The starting design was a 124-residue nanobody that lay across a helix and the neighbouring loops of a bacterial metal-sulfur cluster assembly factor. All the structures and binding outcomes described here were computational predictions, and none was measured. Residues are numbered sequentially along each chain, without an antibody numbering scheme.

Target sequence: MLSKDELLELIRPVIDPEVGFSIVDMGLIYEAAHNEDGTVNVTMTLTTPMCPLGPQIADEVVATLEKHPDISQATLQWSFSPSWNPATMASDEVKWAMGIFS

Starting nanobody: QVQLQQSGGGLVQAGGSLRLSCAASGRTSIIARMGWFRQAPGKEREFVGGIEVEDGEITYADSVRGRFTISRDDAKATVYLQMNSLKPEDTAVYYCATRLKAPVGIPLPTLNIWGQGTQVTVSS

Predicted starting complex, target first:
Amino acid sequence: MLSKDELLELIRPVIDPEVGFSIVDMGLIYEAAHNEDGTVNVTMTLTTPMCPLGPQIADEVVATLEKHPDISQATLQWSFSPSWNPATMASDEVKWAMGIFS
Amino acid sequence: QVQLQQSGGGLVQAGGSLRLSCAASGRTSIIARMGWFRQAPGKEREFVGGIEVEDGEITYADSVRGRFTISRDDAKATVYLQMNSLKPEDTAVYYCATRLKAPVGIPLPTLNIWGQGTQVTVSS
Repeated sequence: MLSKDELLELIRPVIDPEVGFSIVDMGLIYEAAHNEDGTVNVTMTLTTPMCPLGPQIADEVVATLEKHPDISQATLQWSFSPSWNPATMASDEVKWAMGIFS
Repeated sequence: QVQLQQSGGGLVQAGGSLRLSCAASGRTSIIARMGWFRQAPGKEREFVGGIEVEDGEITYADSVRGRFTISRDDAKATVYLQMNSLKPEDTAVYYCATRLKAPVGIPLPTLNIWGQGTQVTVSS
């Protein structure tokens, strides 16, 4: 079974097309778990709940995970609680580009 | 368009000091922020400190506050990192970083420009 960190590395190539950073580095993946039956569950959020690209990003996450030989199926659920906060959730490189260091 | 050249670094004993320099060249008028990141083996690159070009506001990571000081020479488009009271935990490759002013339609990662990196090693 893959760890959360390993799953995040698999997802990292998925880019938010409006922001231009990996959704992992932006802190949009709240949970990822690999089950004993080979399935993966992902919980993720968006920069705003009204983002029209959400379904496209979700499809890319699922497709990317399902390329892995040890992953039989991936499912994704949305969460907007907590709201996305880049100051606490994004990597330092993303925060630097966004101008939100304090 | 903007290029960064770093200097300084090296090996020092714990408690010692080093000074790093970062000179920007090219279109330096489009630089909005300058600063420093570091990356230890097996870790993500982390923020150390930075300065806003417009108002001179300086921010430090908590782990270095009080020990590291950022200064600049506006005439040479150069920023310095004075590192005092160095600890073995400060051992890393140190990167100069700039963030460019944000023109319309540019993906955010392309606004980050990085220097080549310099090794700082603090022995116990």

The target's helical residue W96 sat among the binder's R33 in CDR1, framework F37 and F47, and A97, T98, R99 and N112 in CDR3. Along the same helix, target D92 met binder F37 and F47, and target E93 met binder N112 and W114. Binder L108 and P109 lay against the target's V19–F21 loop, while T59 in CDR2 reached target S102. Each candidate was compared with the parent, the best design up to that point.

The first mutation, N112Y, replaced a CDR3 asparagine that hydrogen-bonded to the backbone of target E93 and rested against target W96 and A97. By the model, the candidate was far less likely to bind. It could not be placed reliably on the target, perhaps because a tyrosine ring was too large for the space beside the helix.

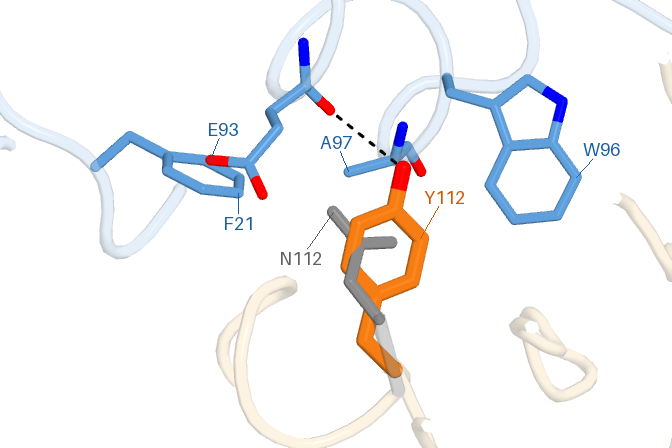
N112Y near target F21, E93, W96 and A97, with the old side chain in gray, the new one in orange and target residues in blue. In every panel, a dashed line is a polar contact in that particular model; the description keeps to bonds found in a majority of the models.

M34A+G50Y changed a CDR1 and a CDR2 residue, each of which only grazed target W96. The predicted chance of binding fell sharply, and no dependable pose emerged. Tyrosine may have crowded the interface, or losing methionine may have loosened the nanobody's core; the pair could not distinguish these explanations.

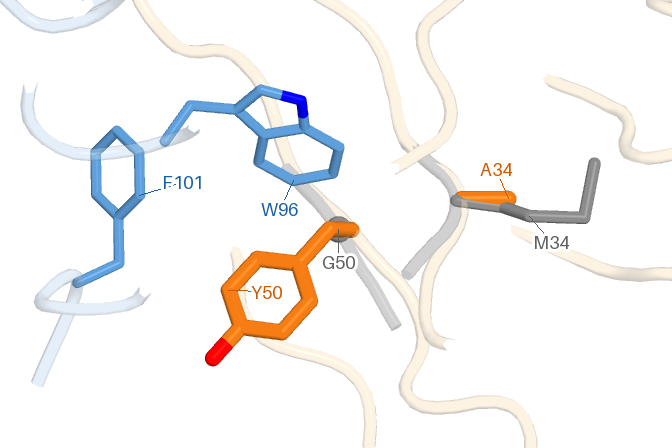
M34A+G50Y with target W96 and F101.

In G35T+R99S, the CDR1 glycine had scarcely contacted target W96, whereas the CDR3 arginine lay against target W96 and A97 and hydrogen-bonded to the latter's backbone. The model judged binding much less likely and found no convincing arrangement. Serine would cover less of the tryptophan, and threonine would add bulk where there had been no side chain, so either could have mattered.

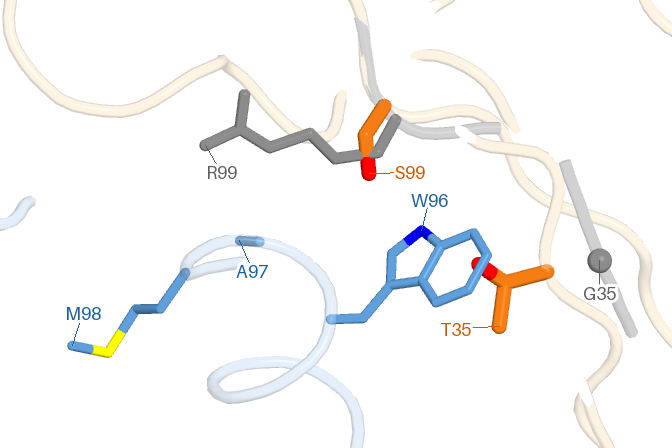
G35T+R99S laid onto the parent's pose, with target W96, A97 and M98.

I58L exchanged a CDR2 residue that had no lasting contact with the target. The candidate was about as likely to bind as the parent, by the model. Leucine also stayed clear of the target, and the mutation was not kept.

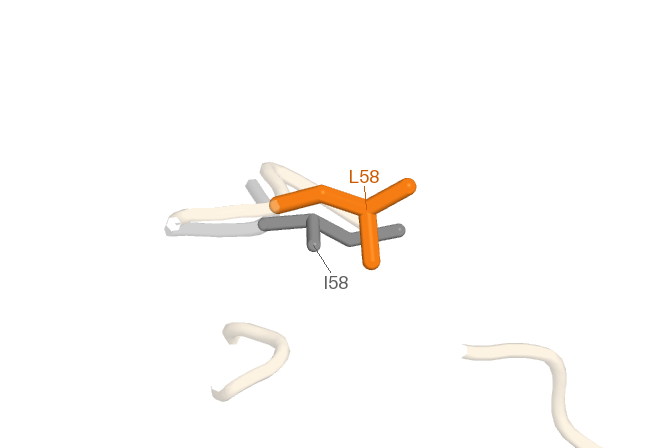
I58L, with no target residue close enough to draw.

Next door, T59N replaced the threonine that touched target S102. The prediction hardly moved. Asparagine leaned against target F101 instead, suggesting that either small polar residue could serve at this edge, and the parent remained in place.

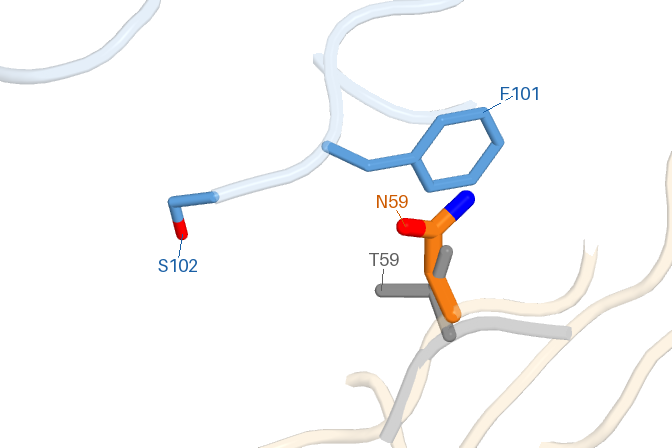
T59N with target F101 and S102.

P109G+N112V altered CDR3 at the proline resting on target G20 and F21 and at the asparagine bonded to the backbone of target E93. This candidate was far more likely to bind, according to the model, and became the parent. G109 formed a backbone-to-backbone hydrogen bond with target V19, and V112 nestled against target F21 and W96. Binder T59 gained contact with target F101 and binder P107 with target V19, while binder L108 lost its contact with target F21.

Glycine has the backbone NH that proline lacks, which plausibly allowed the new bond. Valine offered a compact nonpolar surface to the aromatic rings, perhaps fitting where tyrosine had not. Neither mutation was tested alone, so the gain belonged to the pair.

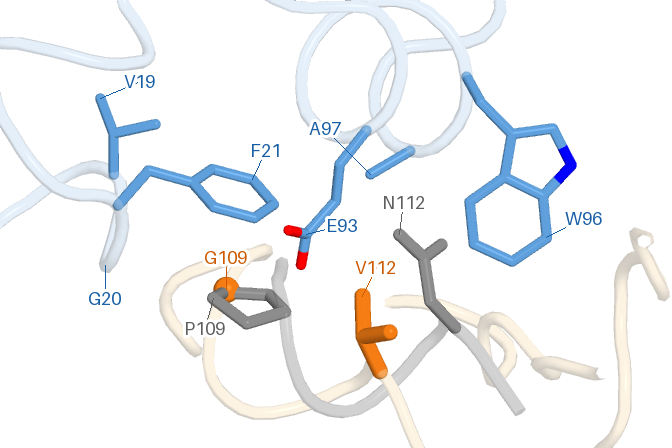
P109G+N112V with target V19, G20, F21, E93, W96 and A97.

T98Y+P107N changed a CDR3 threonine now at the fringe of target W96 and a proline lying against target E18 and V19. Modelled binding became much less likely. Y98 still only skimmed the tryptophan, while N107 hydrogen-bonded to the backbone of target P17 and touched target V19 and G20. The new bond evidently did not offset the cost, which may have come from a looser loop or a poorly accommodated tyrosine.

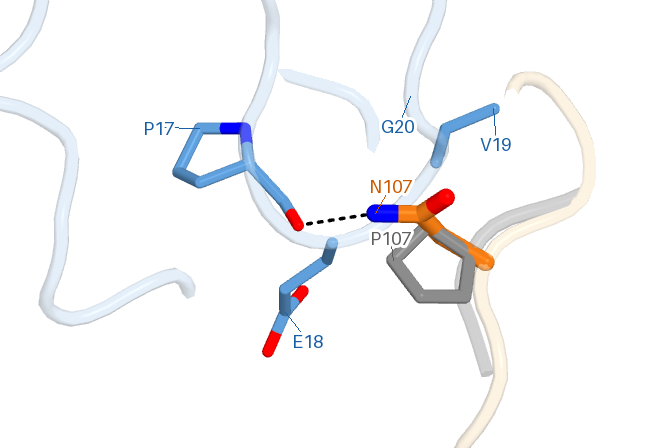
P107N, from T98Y+P107N, with target P17, E18, V19 and G20.

R99L replaced the arginine that covered target W96 and A97 and bonded to the backbone of that alanine. The model rated the candidate more likely to bind, and it was carried forward as the parent. Leucine gave up the hydrogen bond but kept the packing against both residues. Binder W114 gained a hydrogen bond to target E93, and binder P107 lost touch with target V19. The useful part of arginine had probably been its hydrocarbon stretch, which leucine could supply without bringing a charge to a nonpolar patch.

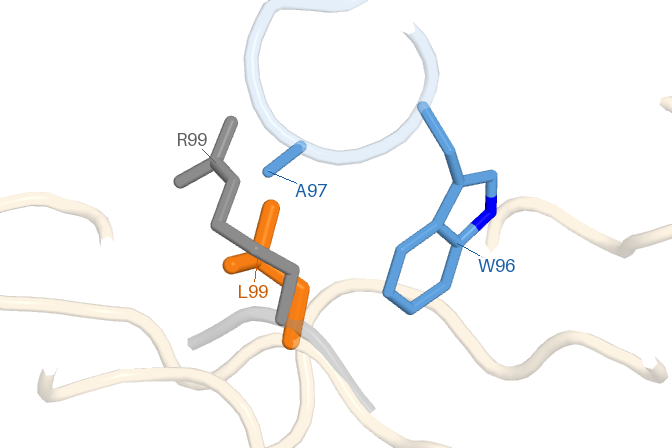
R99L with target W96 and A97.

M34R+I106V combined a CDR1 position in marginal contact with target W96 and a CDR3 position with no regular target partner. The computed likelihood of binding was essentially unchanged, and neither mutation was retained. The new residues were just as peripheral as the old, although binder V112 lost contact with target W96.

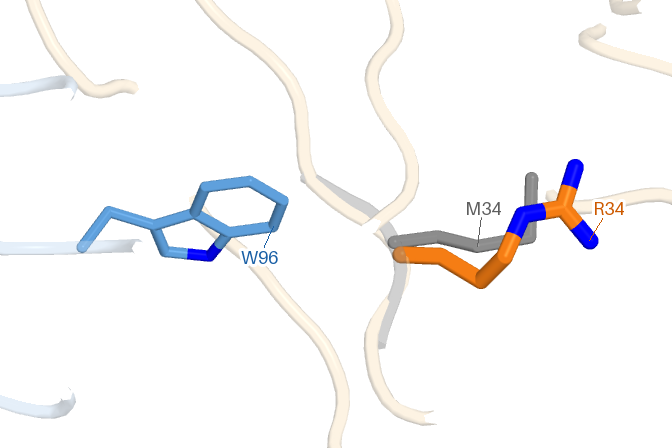
M34R, from M34R+I106V, with target W96.

P107L changed only the CDR3 proline, which by then touched target E18. By the model, this candidate was less likely to bind. Leucine reached target E18, V19 and G20, but binder V112 lost contact with target W96, and the bond between binder W114 and target E93 disappeared. As with asparagine here, new local contacts accompanied a poorer result, suggesting that proline's rigid ring helped to hold CDR3 in shape.

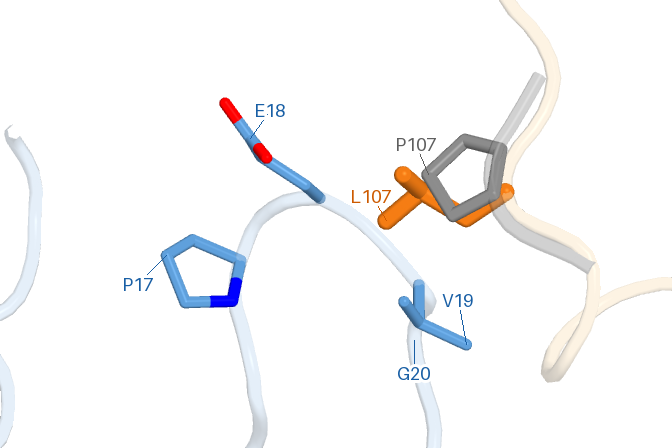
P107L with target P17, E18, V19 and G20.

P103I removed another CDR3 proline, one that made no consistent target contact. The model saw about the same prospect of binding, and the parent stood. Isoleucine found no partner either, and binder V112 again slipped from target W96. This proline appeared to matter less than P107.

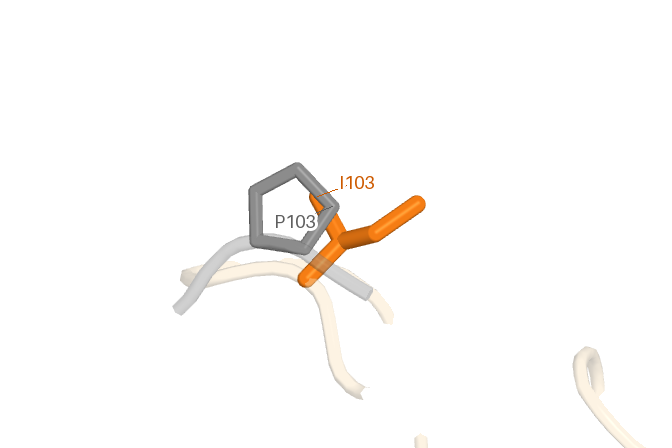
P103I, with no target residue close enough to draw.

G35T+L99T paired the glycine just beside target W96 with the leucine seated on target W96 and A97. Binding was predicted to be far less likely, and the complex had no trustworthy pose. Threonine may have been too short and polar to replace leucine, but G35T, shared with an earlier poor candidate, was an equally plausible cause.

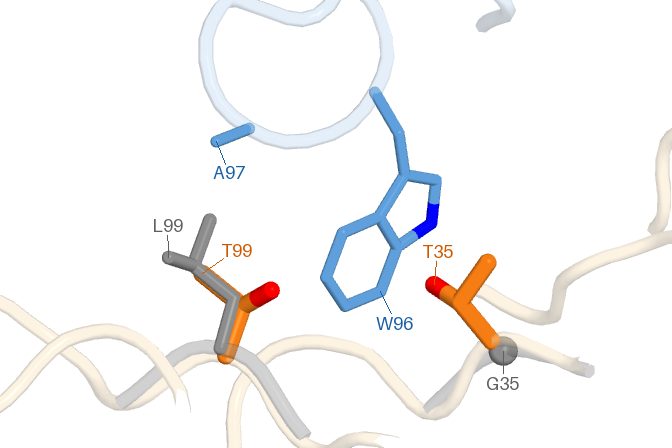
G35T+L99T laid onto the parent's pose, with target W96 and A97.

M34R was then made alone, at the methionine that brushed target W96. It left the candidate neither more nor less likely to bind in the model and was not adopted. Arginine brushed the same residue, and binder V112 lost its contact with that tryptophan. This loss had now occurred repeatedly without penalty, so the contact seemed dispensable on its own.

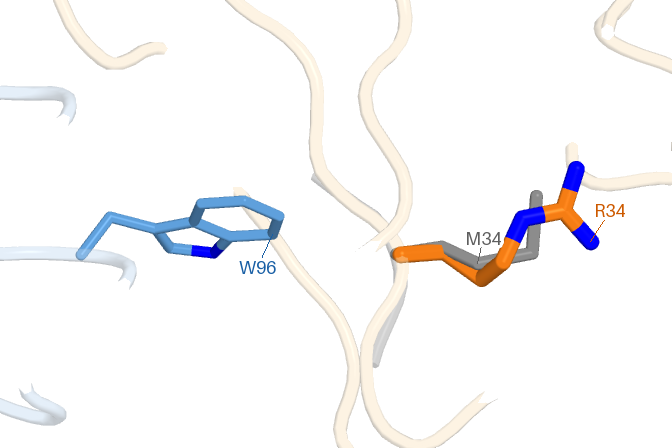
M34R with target W96.

R33N+G109R replaced the CDR1 arginine that lay along target W96 and bonded to its backbone, together with the glycine bonded to target V19. The modelled chance of binding dropped steeply. N33 still touched target W96 but made no hydrogen bond. R109 kept the backbone bond to target V19 and spread over target G20 and F21, while binder V112 lost both target F21 and W96. The missing bond at binder position 33, displacement of valine by the new arginine, or both could have been responsible.

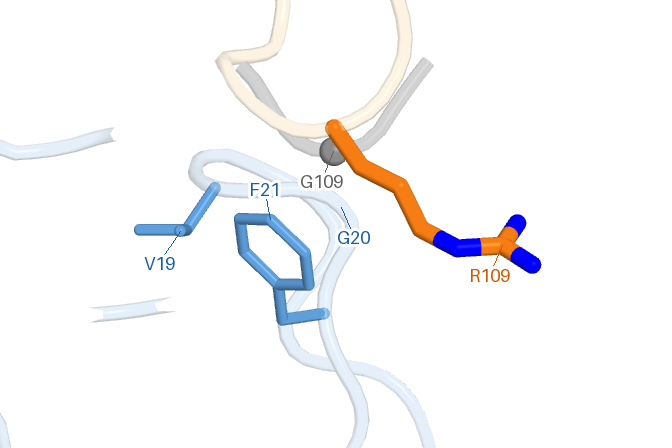
G109R, from R33N+G109R, with target V19, G20 and F21.

R33S+G35S changed the same arginine and the nearby glycine, both facing target W96. The candidate was much less likely to bind, by the model, which could not settle on a pose. Serine probably lacked arginine's reach to the target backbone, although the added side chain at binder position 35 may also have interfered.

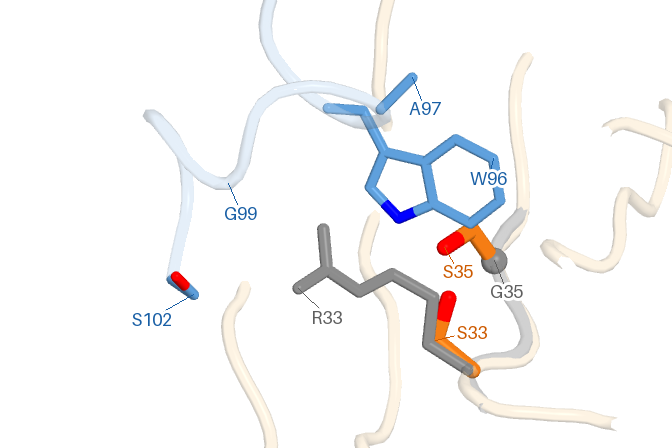
R33S+G35S laid onto the parent's pose, with target W96, A97, G99 and S102.

V104P introduced a proline at a CDR3 position that did not normally meet the target. Predicted binding stayed level, and the mutation was set aside. Proline made no stable contact either, and the loop apparently tolerated the constraint.

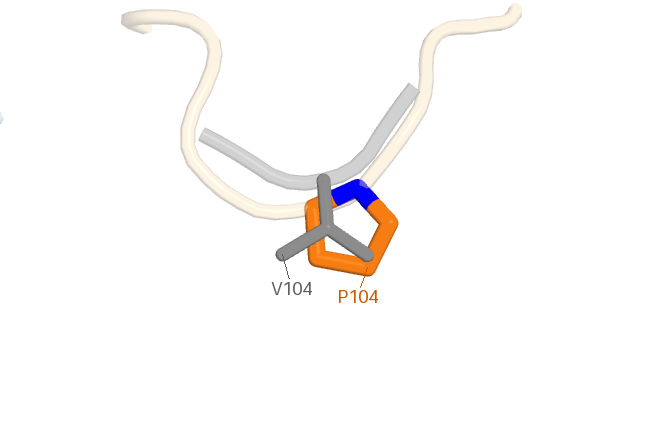
V104P, with no target residue close enough to draw.

G35S+L99N again altered the glycine bordering target W96 and the leucine against target W96 and A97. The model found binding far less likely and gave no credible placement. A polar amide would be a poor match for that nonpolar patch. However, every candidate with a small polar residue at binder position 99 also carried a mutation of G35, so the effects could not be separated.

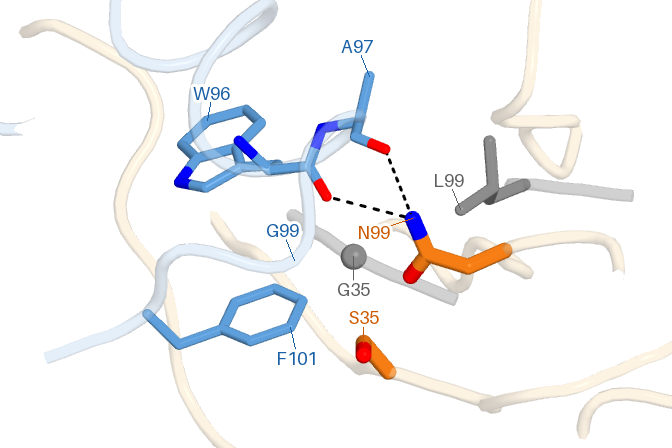
G35S+L99N with target W96, A97, G99 and F101.

E57A removed a CDR2 charge that had no persistent partner on the target. By the model, binding was about as likely as before. Alanine likewise remained outside the interface, and the parent was kept.

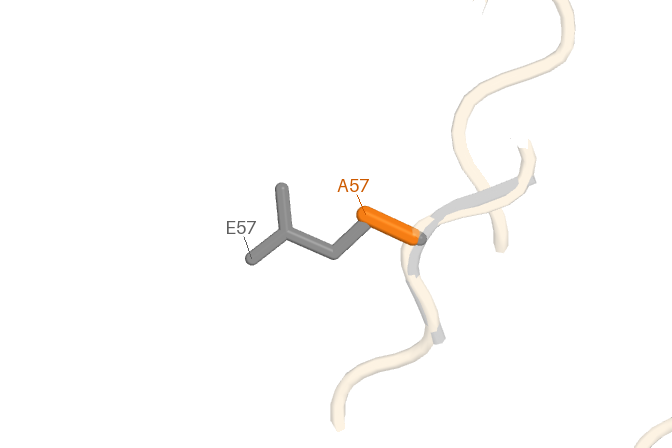
E57A, with no target residue close enough to draw.

T110R replaced a CDR3 threonine in glancing contact with target G20. It made no appreciable difference to the predicted chance of binding and was not carried forward. Arginine engaged the target just as faintly, presumably leaving its charge in solvent.

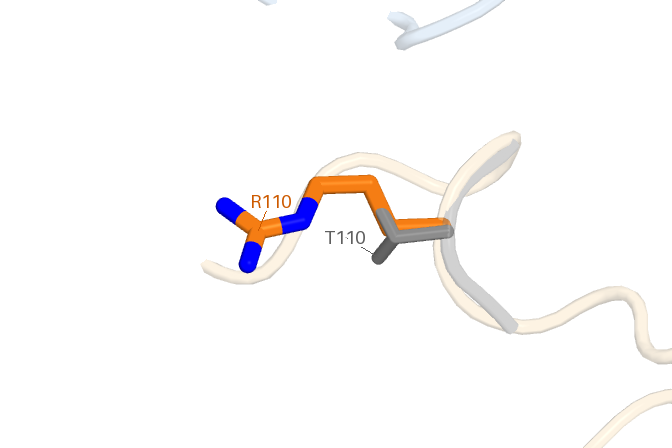
T110R, with no target residue close enough to draw.

The best design overall carried R99L+P109G+N112V. By the model it was far more likely to bind than the starting nanobody, and its interface was predicted with confidence.

Final nanobody: QVQLQQSGGGLVQAGGSLRLSCAASGRTSIIARMGWFRQAPGKEREFVGGIEVEDGEITYADSVRGRFTISRDDAKATVYLQMNSLKPEDTAVYYCATLLKAPVGIPLGTLVIWGQGTQVTVSS

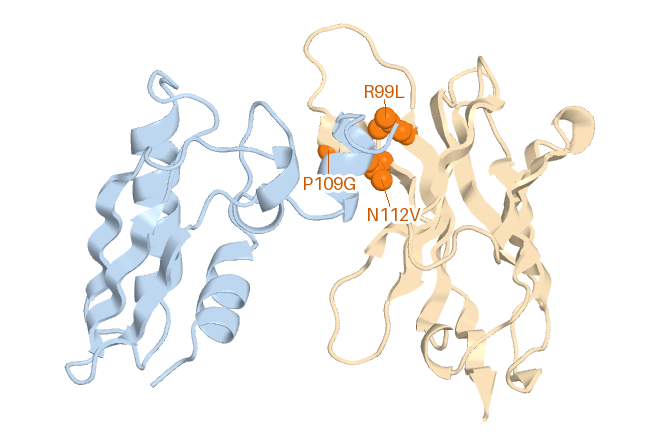
The final complex, with the target in pale blue, the binder in pale orange and the side chains that differ from the start as orange spheres.

The predictions favored a binder that enclosed target W96 with aromatic and compact nonpolar side chains: F37, F47, A97, L99 and V112, the last also reaching target F21. Binder R33 added a long side chain that bonded to the tryptophan's backbone. Around this centre, binder F47 bonded through its backbone to target D92, W114 to target E93 and T59 to the backbone of target F101, although the first two were never mutated and the third tolerated asparagine. At the target's V19 loop, the favored arrangement was backbone pairing through binder L108 and G109, with a rigid P107 beside target E18.

The predictions argued against tyrosine at binder position 112 and against replacing P107. With less certainty, because the mutations came in pairs, they also disfavored shortening R33, adding a side chain at G35, placing small polar residues at 99, and introducing bulky ones at 50, 98 or 109. The mutations tried at binder positions 57, 58, 103, 104, 106 and 110, and arginine at 34, made little difference. What the model favored on this target was a close nonpolar fit around W96 and F21, supported by backbone hydrogen bonds.